# Editing a minibinder against a Rhizomicrobium protein

The target is a carboxypeptidase regulatory-like domain-containing protein from Rhizomicrobium, or possibly one domain of it.

Target sequence: MKTRIFAIFVSIAGLCACSSPQTLGVRFDSREAAWFSARGTNSLNGTAIARAYTGNAKTCAALPVYLFPVTTYAKARMKALYGSESEGFNPALMGTPANFTDDDPAYFATSRTTNCDAKGRFSFSELPDGDYFLVGEVTWQDRRAGLPQGGYLMRRVSLSTGESKEVLLAH

Starting minibinder: QSSSEELRELAKEILKEMKEEFQKHLKKKSGSKNKFKKQQLFQLRVEAFLEFLDEHEESGNLSPEKVLKVGEKYLKKMMKDLQ

Predicted complex (target, then binder):
């Protein structure tokens, strides 16, 4: 059994696939995000849910949620990861890796982060008026193989005039 | 026991090959819109394969030959999706 299976794998996997990170090709310009550093009066609340193959709902409980200002760089990044500037889902195992050869640490530093609570709810407060990319992580490990499942949910959100917006990230 | 561990390791090798072949295809292909649907479909195919293993391992109906045959079935479906 092992010898036969091993020979099959050696024969099929002749060359190791060397995977290089993609190049995004757009630079982050912090001037486009200057508005994001202010404190405002808007709040953004919600939950993130992804369904397992079995149909069971999984939430973002105890996982991070990120809020990024909409910038030229962020739009390019969301298109590369999700195929959209408005909403999408990037699977944890088979999806596009979120590492680019030209990653800019300033982009990540220009974000707000919170964790979903035990009930899978998140909250951001004191947000300035503007457009945001909201990214929620809903991941888990397969019980037997330990492989990552679920993925990342993205939605573009606009906030203005002291509103309190409720959002459901769902896939 | 050790047979069950060997089956899990075989399944991990099959899944690693599925992921590597899929990622290699995506690097070569330019038509980016279909890429995102394919990623999600392949995730579902991986999840279906893992569910098959869970169900049959619990029932004691799993052998290395069965894991390989079903794994090849899901790999063939993945390769067809790449076309």

All structures and binding changes described here are computed predictions, not measurements.

## 1. F22H+L50K+L68T

These edits put polar side chains at three hydrophobic binder positions. Phe22 in helix 1 rests against target Met94, Leu50 in helix 2 lies against target Asp142, and Leu68 in helix 3 grazes target Ile8.

Predicted affinity is much lower, and no reliable binding pose emerges. Lost hydrophobic packing is a plausible cause, as is placing a lysine near the target's Arg143 and Arg144.

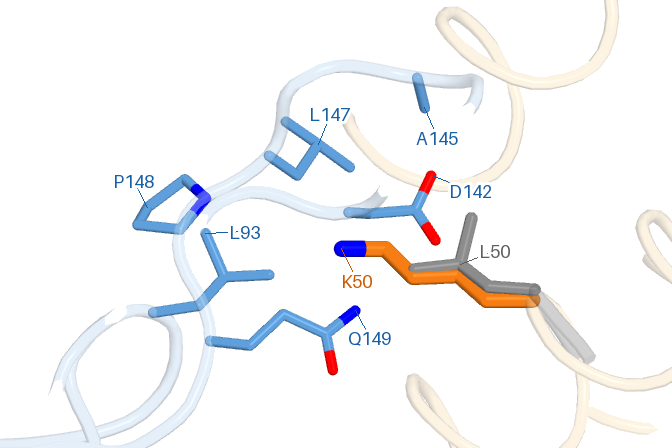
L50K, with the variant laid onto the parent's pose near target Asp142, Leu147 and Gln149, showing the old side chain in gray, the new in orange and target residues in blue. Only one of the repeated predictions is pictured each time, with dashes for its possible hydrogen bonds; the discussion ignores those that don't recur across predictions.

## 2. Q39I

Binder Gln39 in helix 2 lies along the target loop containing Pro91, Met94 and Gly95, and hydrogen-bonds to Thr96.

The design is predicted to bind worse, and its placement on the target is uncertain. Isoleucine is shorter and has no polar tip, so loss of the Thr96 bond is a likely explanation.

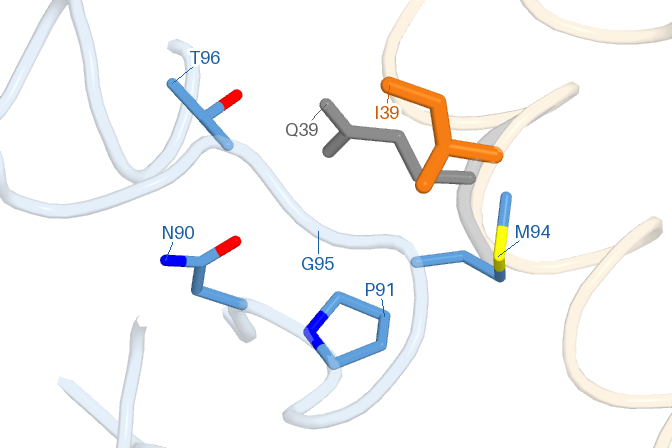
Q39I beside target Pro91, Met94, Gly95 and Thr96.

## 3. K19E+E20D+Q23D

All three edits are in helix 1. Binder Lys19 lies against target Leu93 and Met94, Glu20 brushes target Ala17, and Gln23 has no consistent partner.

The modelled interaction gets much weaker, leaving no trustworthy pose. Glutamate offers the hydrophobic loop residues less aliphatic surface than lysine does, and two aspartates may also destabilize the helix.

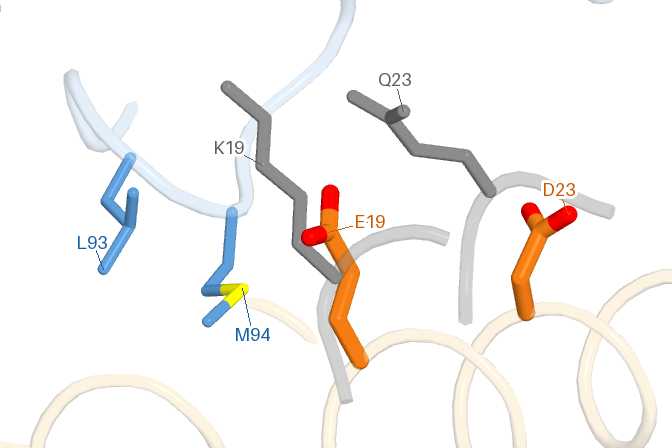
K19E and Q23D near target Leu93 and Met94.

## 4. L15I

Binder Leu15 in helix 1 makes a hydrophobic contact with target Leu147. Isoleucine has the same size but branches closer to the backbone.

Predicted affinity is much higher. Ile15 still meets Leu147, while binder Lys19 loses its contact with Leu93. The contacts do not explain so large a gain, though a better fit of shape is possible. This design becomes the parent.

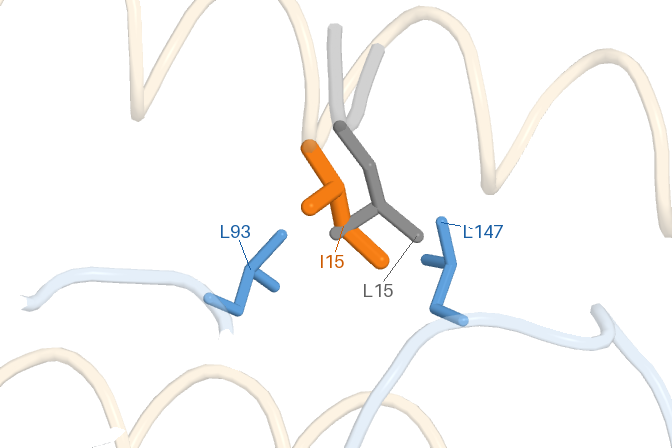
L15I with target Leu93 and Leu147.

## 5. R8K+Q43N+E47I

Binder Arg8 in helix 1 contacts target Arg144 and hydrogen-bonds to its backbone. In helix 2, Gln43 sits against target Pro91, Leu93 and Met94, bonding to the backbone of the latter two. Glu47 touches target Tyr53 and Gln149 and bonds to the Tyr53 backbone.

The combination is predicted to be severely damaging, and the complex cannot be modelled with confidence. Asparagine may be too short to reach the loop backbone, and isoleucine cannot reproduce the hydrogen bond of Glu47.

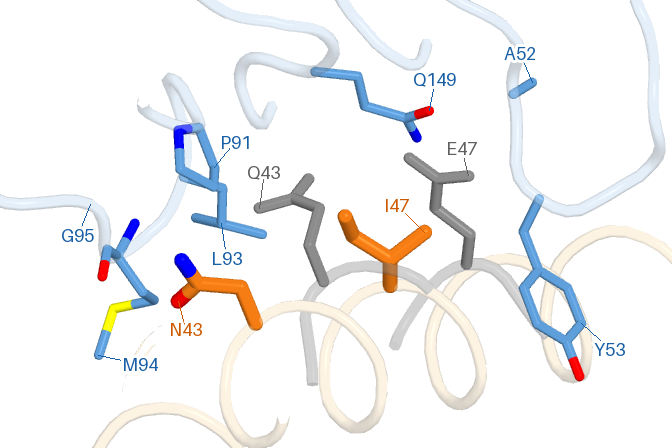
Q43N and E47I among target Tyr53, Pro91, Leu93, Met94 and Gln149.

## 6. L10I+K27Y+D54S

In helix 1, binder Leu10 has no regular contact and Lys27 skims target Ser19 and Ser20. Asp54 in helix 2 forms a salt bridge with target Arg144, although it also lies near the like-charged Asp142.

This design is predicted to bind worse. Ile10 only grazes target Ile5, Tyr27 only grazes target Cys18, Ser19 and Ser20, and Ser54 scarcely reaches Arg144. Binder Lys35 also loses a hydrogen bond to Thr96. The light new contacts probably fail to make up for the missing salt bridge.

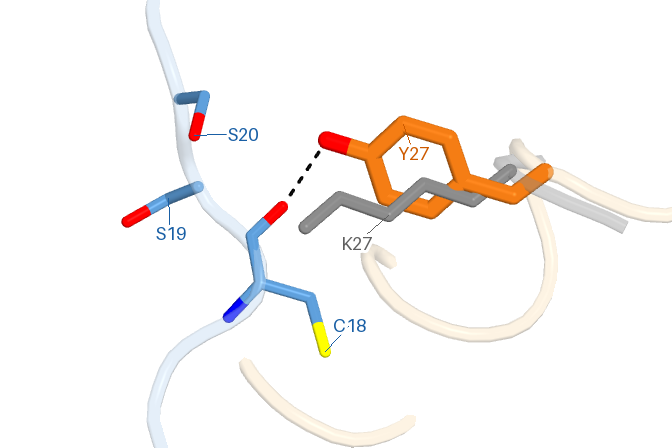
K27Y next to target Cys18, Ser19 and Ser20.

## 7. R8S+E9Y+F36W

Binder Arg8 bonds to the backbone of target Arg144, bringing two positive residues together, while Glu9 has no steady partner. Phe36 in helix 2 covers target Ala80, Leu81, Tyr82 and Gly83.

The set is computed to be favorable. Ser8 keeps the backbone bond and adds a hydrogen bond to the Arg144 side chain. Trp36 lies against Tyr82 and Gly83 and bonds to the Ala80 backbone, whereas Tyr9 finds no consistent contact. Binder Leu53 now meets Arg144 as Asp54 and Glu57 lose their packing against it, and the Lys35 bond to Thr96 disappears. Less charge repulsion and the new bonds may both contribute. All three edits are carried forward.

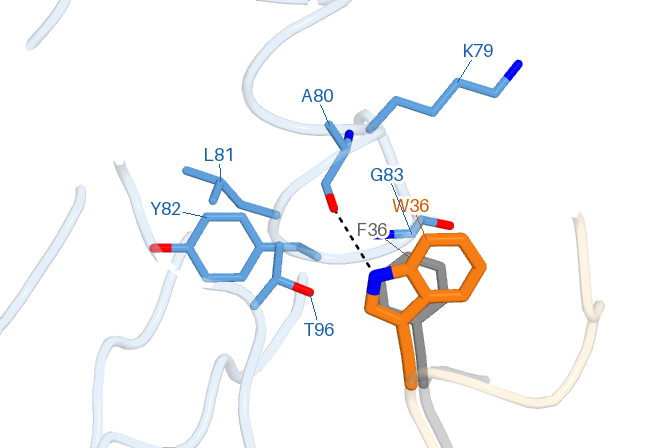
F36W against target Ala80, Leu81, Tyr82 and Gly83.

## 8. S8K+W36H+Q43N

Binder Ser8 hydrogen-bonds to target Arg144, and Trp36 to the target Ala80 backbone. Gln43 now bonds to the backbone of target Ala92, Leu93, Met94 and Gly150.

Predicted affinity is far lower, with no dependable pose. As in design 5, lysine at position 8 accompanies asparagine at 43. Repulsion from Arg144 or a shortened reach to the loop could be responsible, and the effect of His36 cannot be separated from theirs.

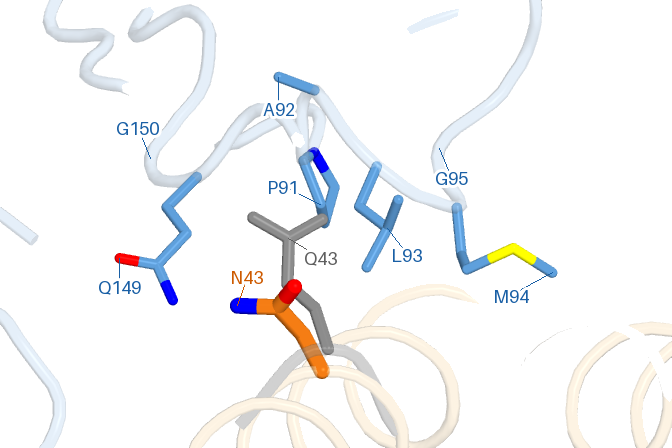
Q43N with target Ala92, Leu93, Met94 and Gly150.

## 9. K16L+W36H+E58K

Binder Lys16 in helix 1 has no stable contact, Trp36 lies over target Tyr82 and Gly83 while bonding to Ala80, and Glu58 in helix 2 lightly touches target Arg143.

Together the edits are predicted to be advantageous. His36 stays against Tyr82 and Gly83 and bonds to the Gly83 backbone instead. Leu16 brushes target Leu147, and Lys58 makes no lasting contact. These small shifts do not identify the source of the gain, but they suggest that histidine alone did not cause the drop in design 8. This design is the new parent.

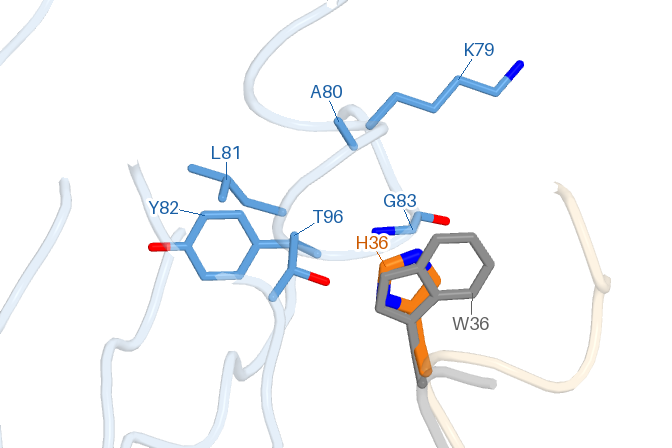
W36H beside target Ala80, Tyr82 and Gly83.

## 10. E72D

Binder Glu72 in helix 3 rests against target Ile5. Aspartate keeps the charge on a shorter side chain.

Predicted affinity is essentially unchanged. Asp72 no longer reaches Ile5, and binder Phe42 loses its contact with Met94, so neither contact seems critical here. The edit is not retained.

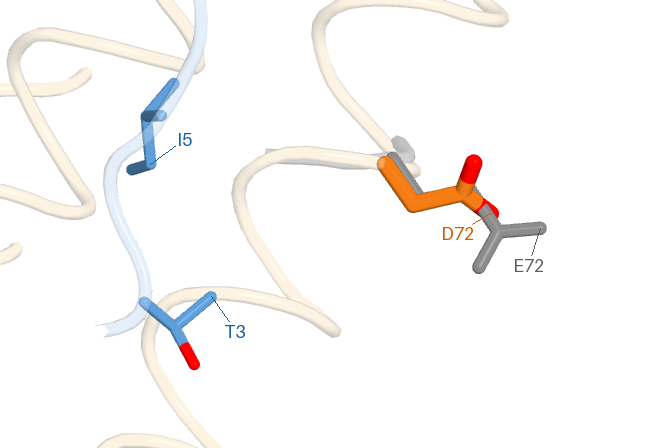
E72D near target Thr3 and Ile5.

## 11. L16I+K19N+Q39M

Binder Leu16 grazes target Leu147. Lys19 lies along target Leu93 and Met94 and bonds to the Leu93 backbone, while Gln39 bonds to target Thr96.

The design is predicted to bind much worse. Ile16 just reaches target Leu15, and Asn19 keeps only Met94. Met39 fits against Pro91, Met94, Gly95 and Thr96 but makes no hydrogen bond. Losing polar links to this loop at both 19 and 39 probably matters most.

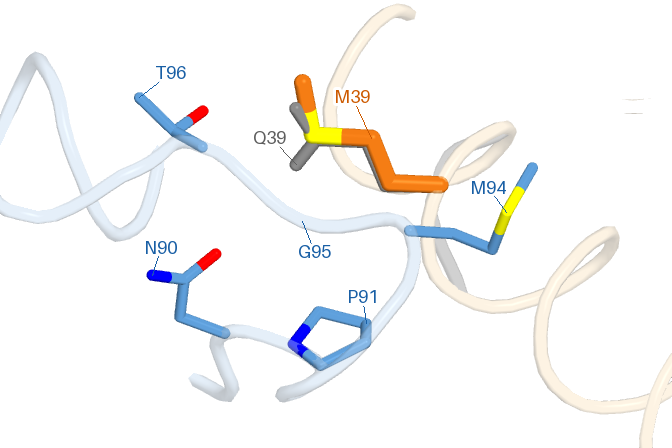
Q39M along target Pro91, Met94, Gly95 and Thr96.

## 12. Q39Y

An aromatic ring replaces binder Gln39, which contacts target Pro91, Met94 and Gly95 and hydrogen-bonds to Thr96.

The modelled interaction gets far weaker. Tyr39 keeps the packing but not the Thr96 bond. Binder Gln43 also loses its packing against Leu93 and Met94 and its bond to the Met94 backbone, which new contacts from binder Gln23 to Met94 and Phe42 to Leu93 evidently do not offset. The ring seems to cost its own bond and disturb its neighbor as well.

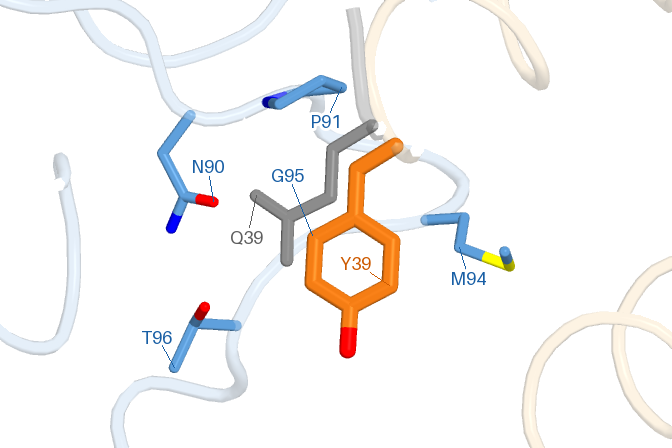
Q39Y with target Pro91, Met94, Gly95 and Thr96.

## 13. Q43Y+K76W+M79L

Binder Gln43 bonds to the target backbone at Ala92, Leu93, Met94 and Gly150. In helix 3, Lys76 brushes target Met1 and Met79 rests against it.

The combination is computed to be strongly unfavorable. Tyr43 lies against Phe89, Pro91 and Gln149, retaining only the Gly150 bond, and neither Trp76 nor Leu79 holds a contact. Binder Gln23 and Phe42 gain loop contacts, but Ser8 and Lys19 lose hydrogen bonds and Lys12 leaves Leu147. The likeliest cause is that a single hydroxyl cannot replace glutamine's amide, which both donates and accepts hydrogen bonds.

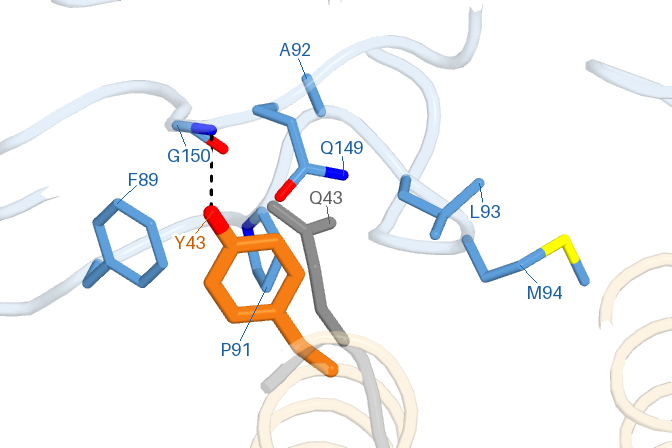
Q43Y among target Phe89, Pro91, Met94, Gln149 and Gly150.

## 14. L53F

Binder Leu53 in helix 2 lies against target Arg144, where an aromatic ring could in principle stack with the charged group.

Predicted affinity is lower. Phe53 does contact Arg144, but binder Leu50 no longer does, and Gln43 loses its Leu93 contact and Gly150 bond. The bulkier residue may shift how helix 2 sits.

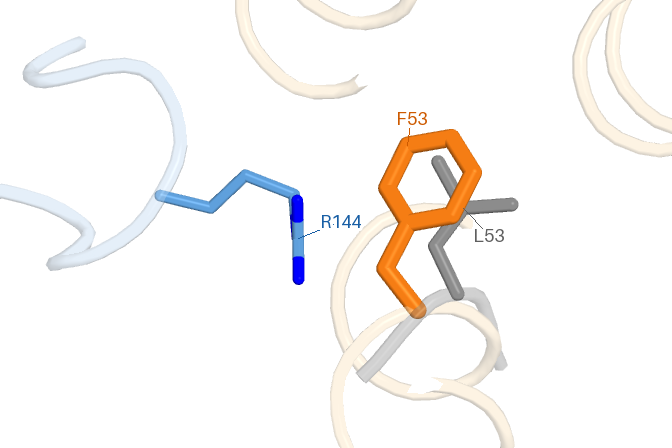
L53F against target Arg144.

## 15. S4Y

Binder Ser4, near the start of helix 1, only skims target Arg144.

Tyrosine is predicted to be tolerated, with no real change in affinity. It makes fuller contact with Arg144, but extra packing at this edge apparently adds little. The parent is kept.

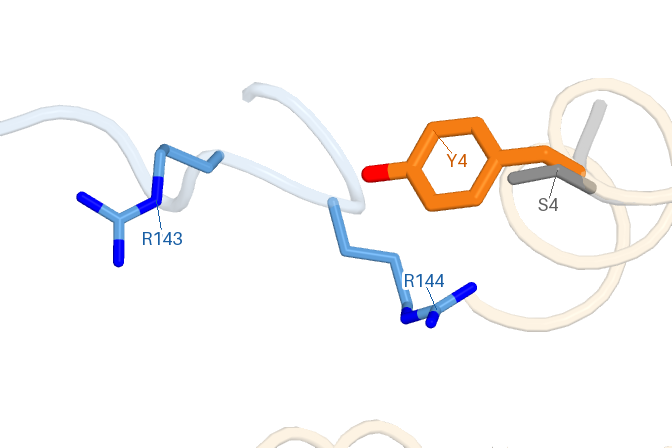
S4Y near target Arg143 and Arg144.

## 16. S8K+F22A+L68K

Binder Ser8 hydrogen-bonds to target Arg144, Phe22 rests on target Met94, and Leu68 contacts target Ile5 and Phe9.

The modelled interaction gets weaker. Lys8 touches Arg144 without bonding, Ala22 hardly reaches Met94, and Lys68 has no steady partner. Binder His36, Val46 and Leu53 gain interactions, but Lys19, Gln39 and Gln43 each lose part of their hold on the Pro91–Met94 loop. Reduced hydrophobic packing and a positive charge beside Arg144 are both plausible causes.

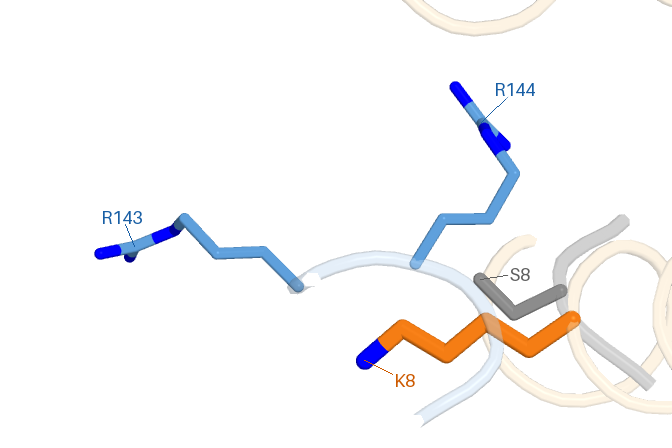
S8K beside target Arg143 and Arg144.

## 17. H36L+A48W+D54G

These edits all fall in helix 2. Binder His36 contacts target Tyr82 and bonds to the Gly83 backbone, Ala48 touches target Tyr53, and Asp54 forms a salt bridge with target Arg144.

This design is predicted to bind far worse. Leu36 keeps only Tyr82, Trp48 still meets only Tyr53, and Gly54 makes no contact. Binder Ala11 gains Arg144, while Gln39 loses Pro91 and Gln43 loses Leu93. The missing polar interactions probably contribute, and glycine may also loosen the helix.

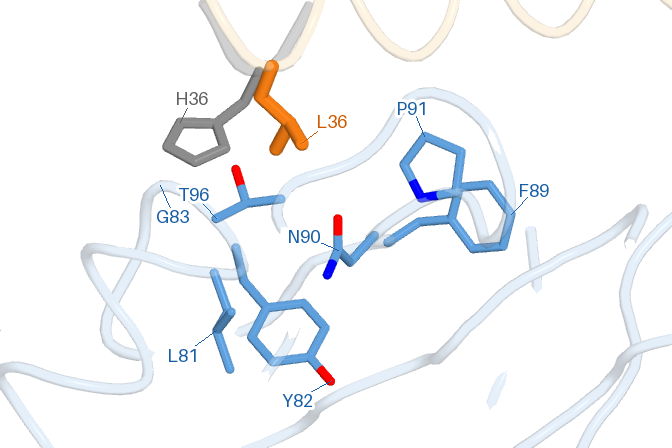
H36L near target Leu81, Tyr82 and Gly83.

## 18. K12I+F22V+Q39H

Binder Lys12 in helix 1 spans target Ala145 and Leu147, Phe22 lies against target Met94, and Gln39 bonds to target Thr96.

Predicted affinity is much lower. Ile12 reaches only Ala145, the smaller Val22 still touches Met94, and binder Leu50 loses Arg144. His39 keeps the loop packing but, although polar, makes no Thr96 bond. As with the other replacements at 39, this suggests that glutamine's length and geometry matter, though the accompanying edits may share the cost.

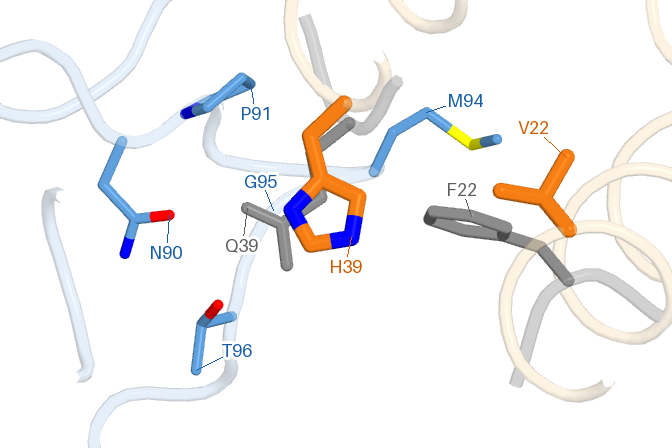
Q39H and F22V around target Pro91, Met94, Gly95 and Thr96.

## What the target wants from a binder

Design 9 is the best overall. It carries R8S+E9Y+L15I+K16L+F36H+E58K relative to the start, has a confidently modelled interface and is predicted to bind much better.

Final sequence: QSSSEELSYLAKEIILEMKEEFQKHLKKKSGSKNKHKKQQLFQLRVEAFLEFLDEHEKSGNLSPEKVLKVGEKYLKKMMKDLQ

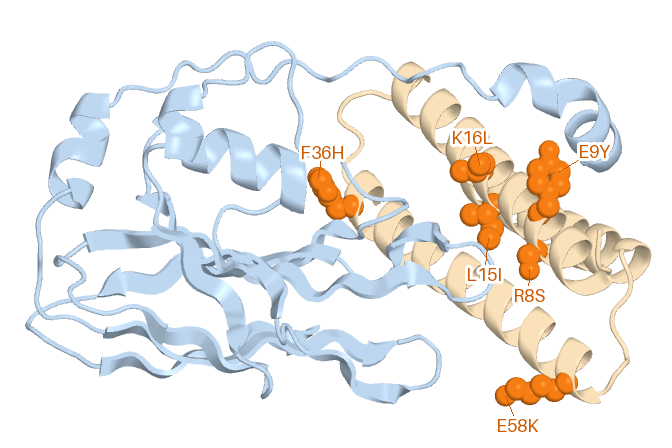
The whole final complex, with the target in pale blue, the binder in pale orange and side chains that differ from the start as orange spheres.

The predictions favor glutamine at binder positions 39 and 43, where the amides hydrogen-bond to target Thr96 and the Ala92–Met94 backbone. Every design replacing either has lower predicted affinity, though only position 39 is edited alone. Around the same loop, they favor a long lysine at 19 and a large hydrophobic phenylalanine at 22.

At target Leu147, isoleucine at binder position 15 gives the one gain attributable to a single edit. Target Arg144 appears to suit a small, neutral hydrogen-bonding residue at 8, leucines at 50 and 53, and acids at 54 and 57. Near target Tyr82 and Gly83, the favored designs have a ring at 36 that can bond to backbone, either histidine or tryptophan. Binder Glu47 supplies a further backbone bond at target Tyr53, and Leu68 a hydrophobic contact with target Ile5 and Phe9. Most of these preferences come from grouped edits and remain tentative.

The predictions argue against trading hydrogen bonds for packing alone, adding bulk at binder positions 39, 43 or 53, placing lysine at 8, or removing the acid at 54. The edits at peripheral positions 4 and 72 make little computed difference.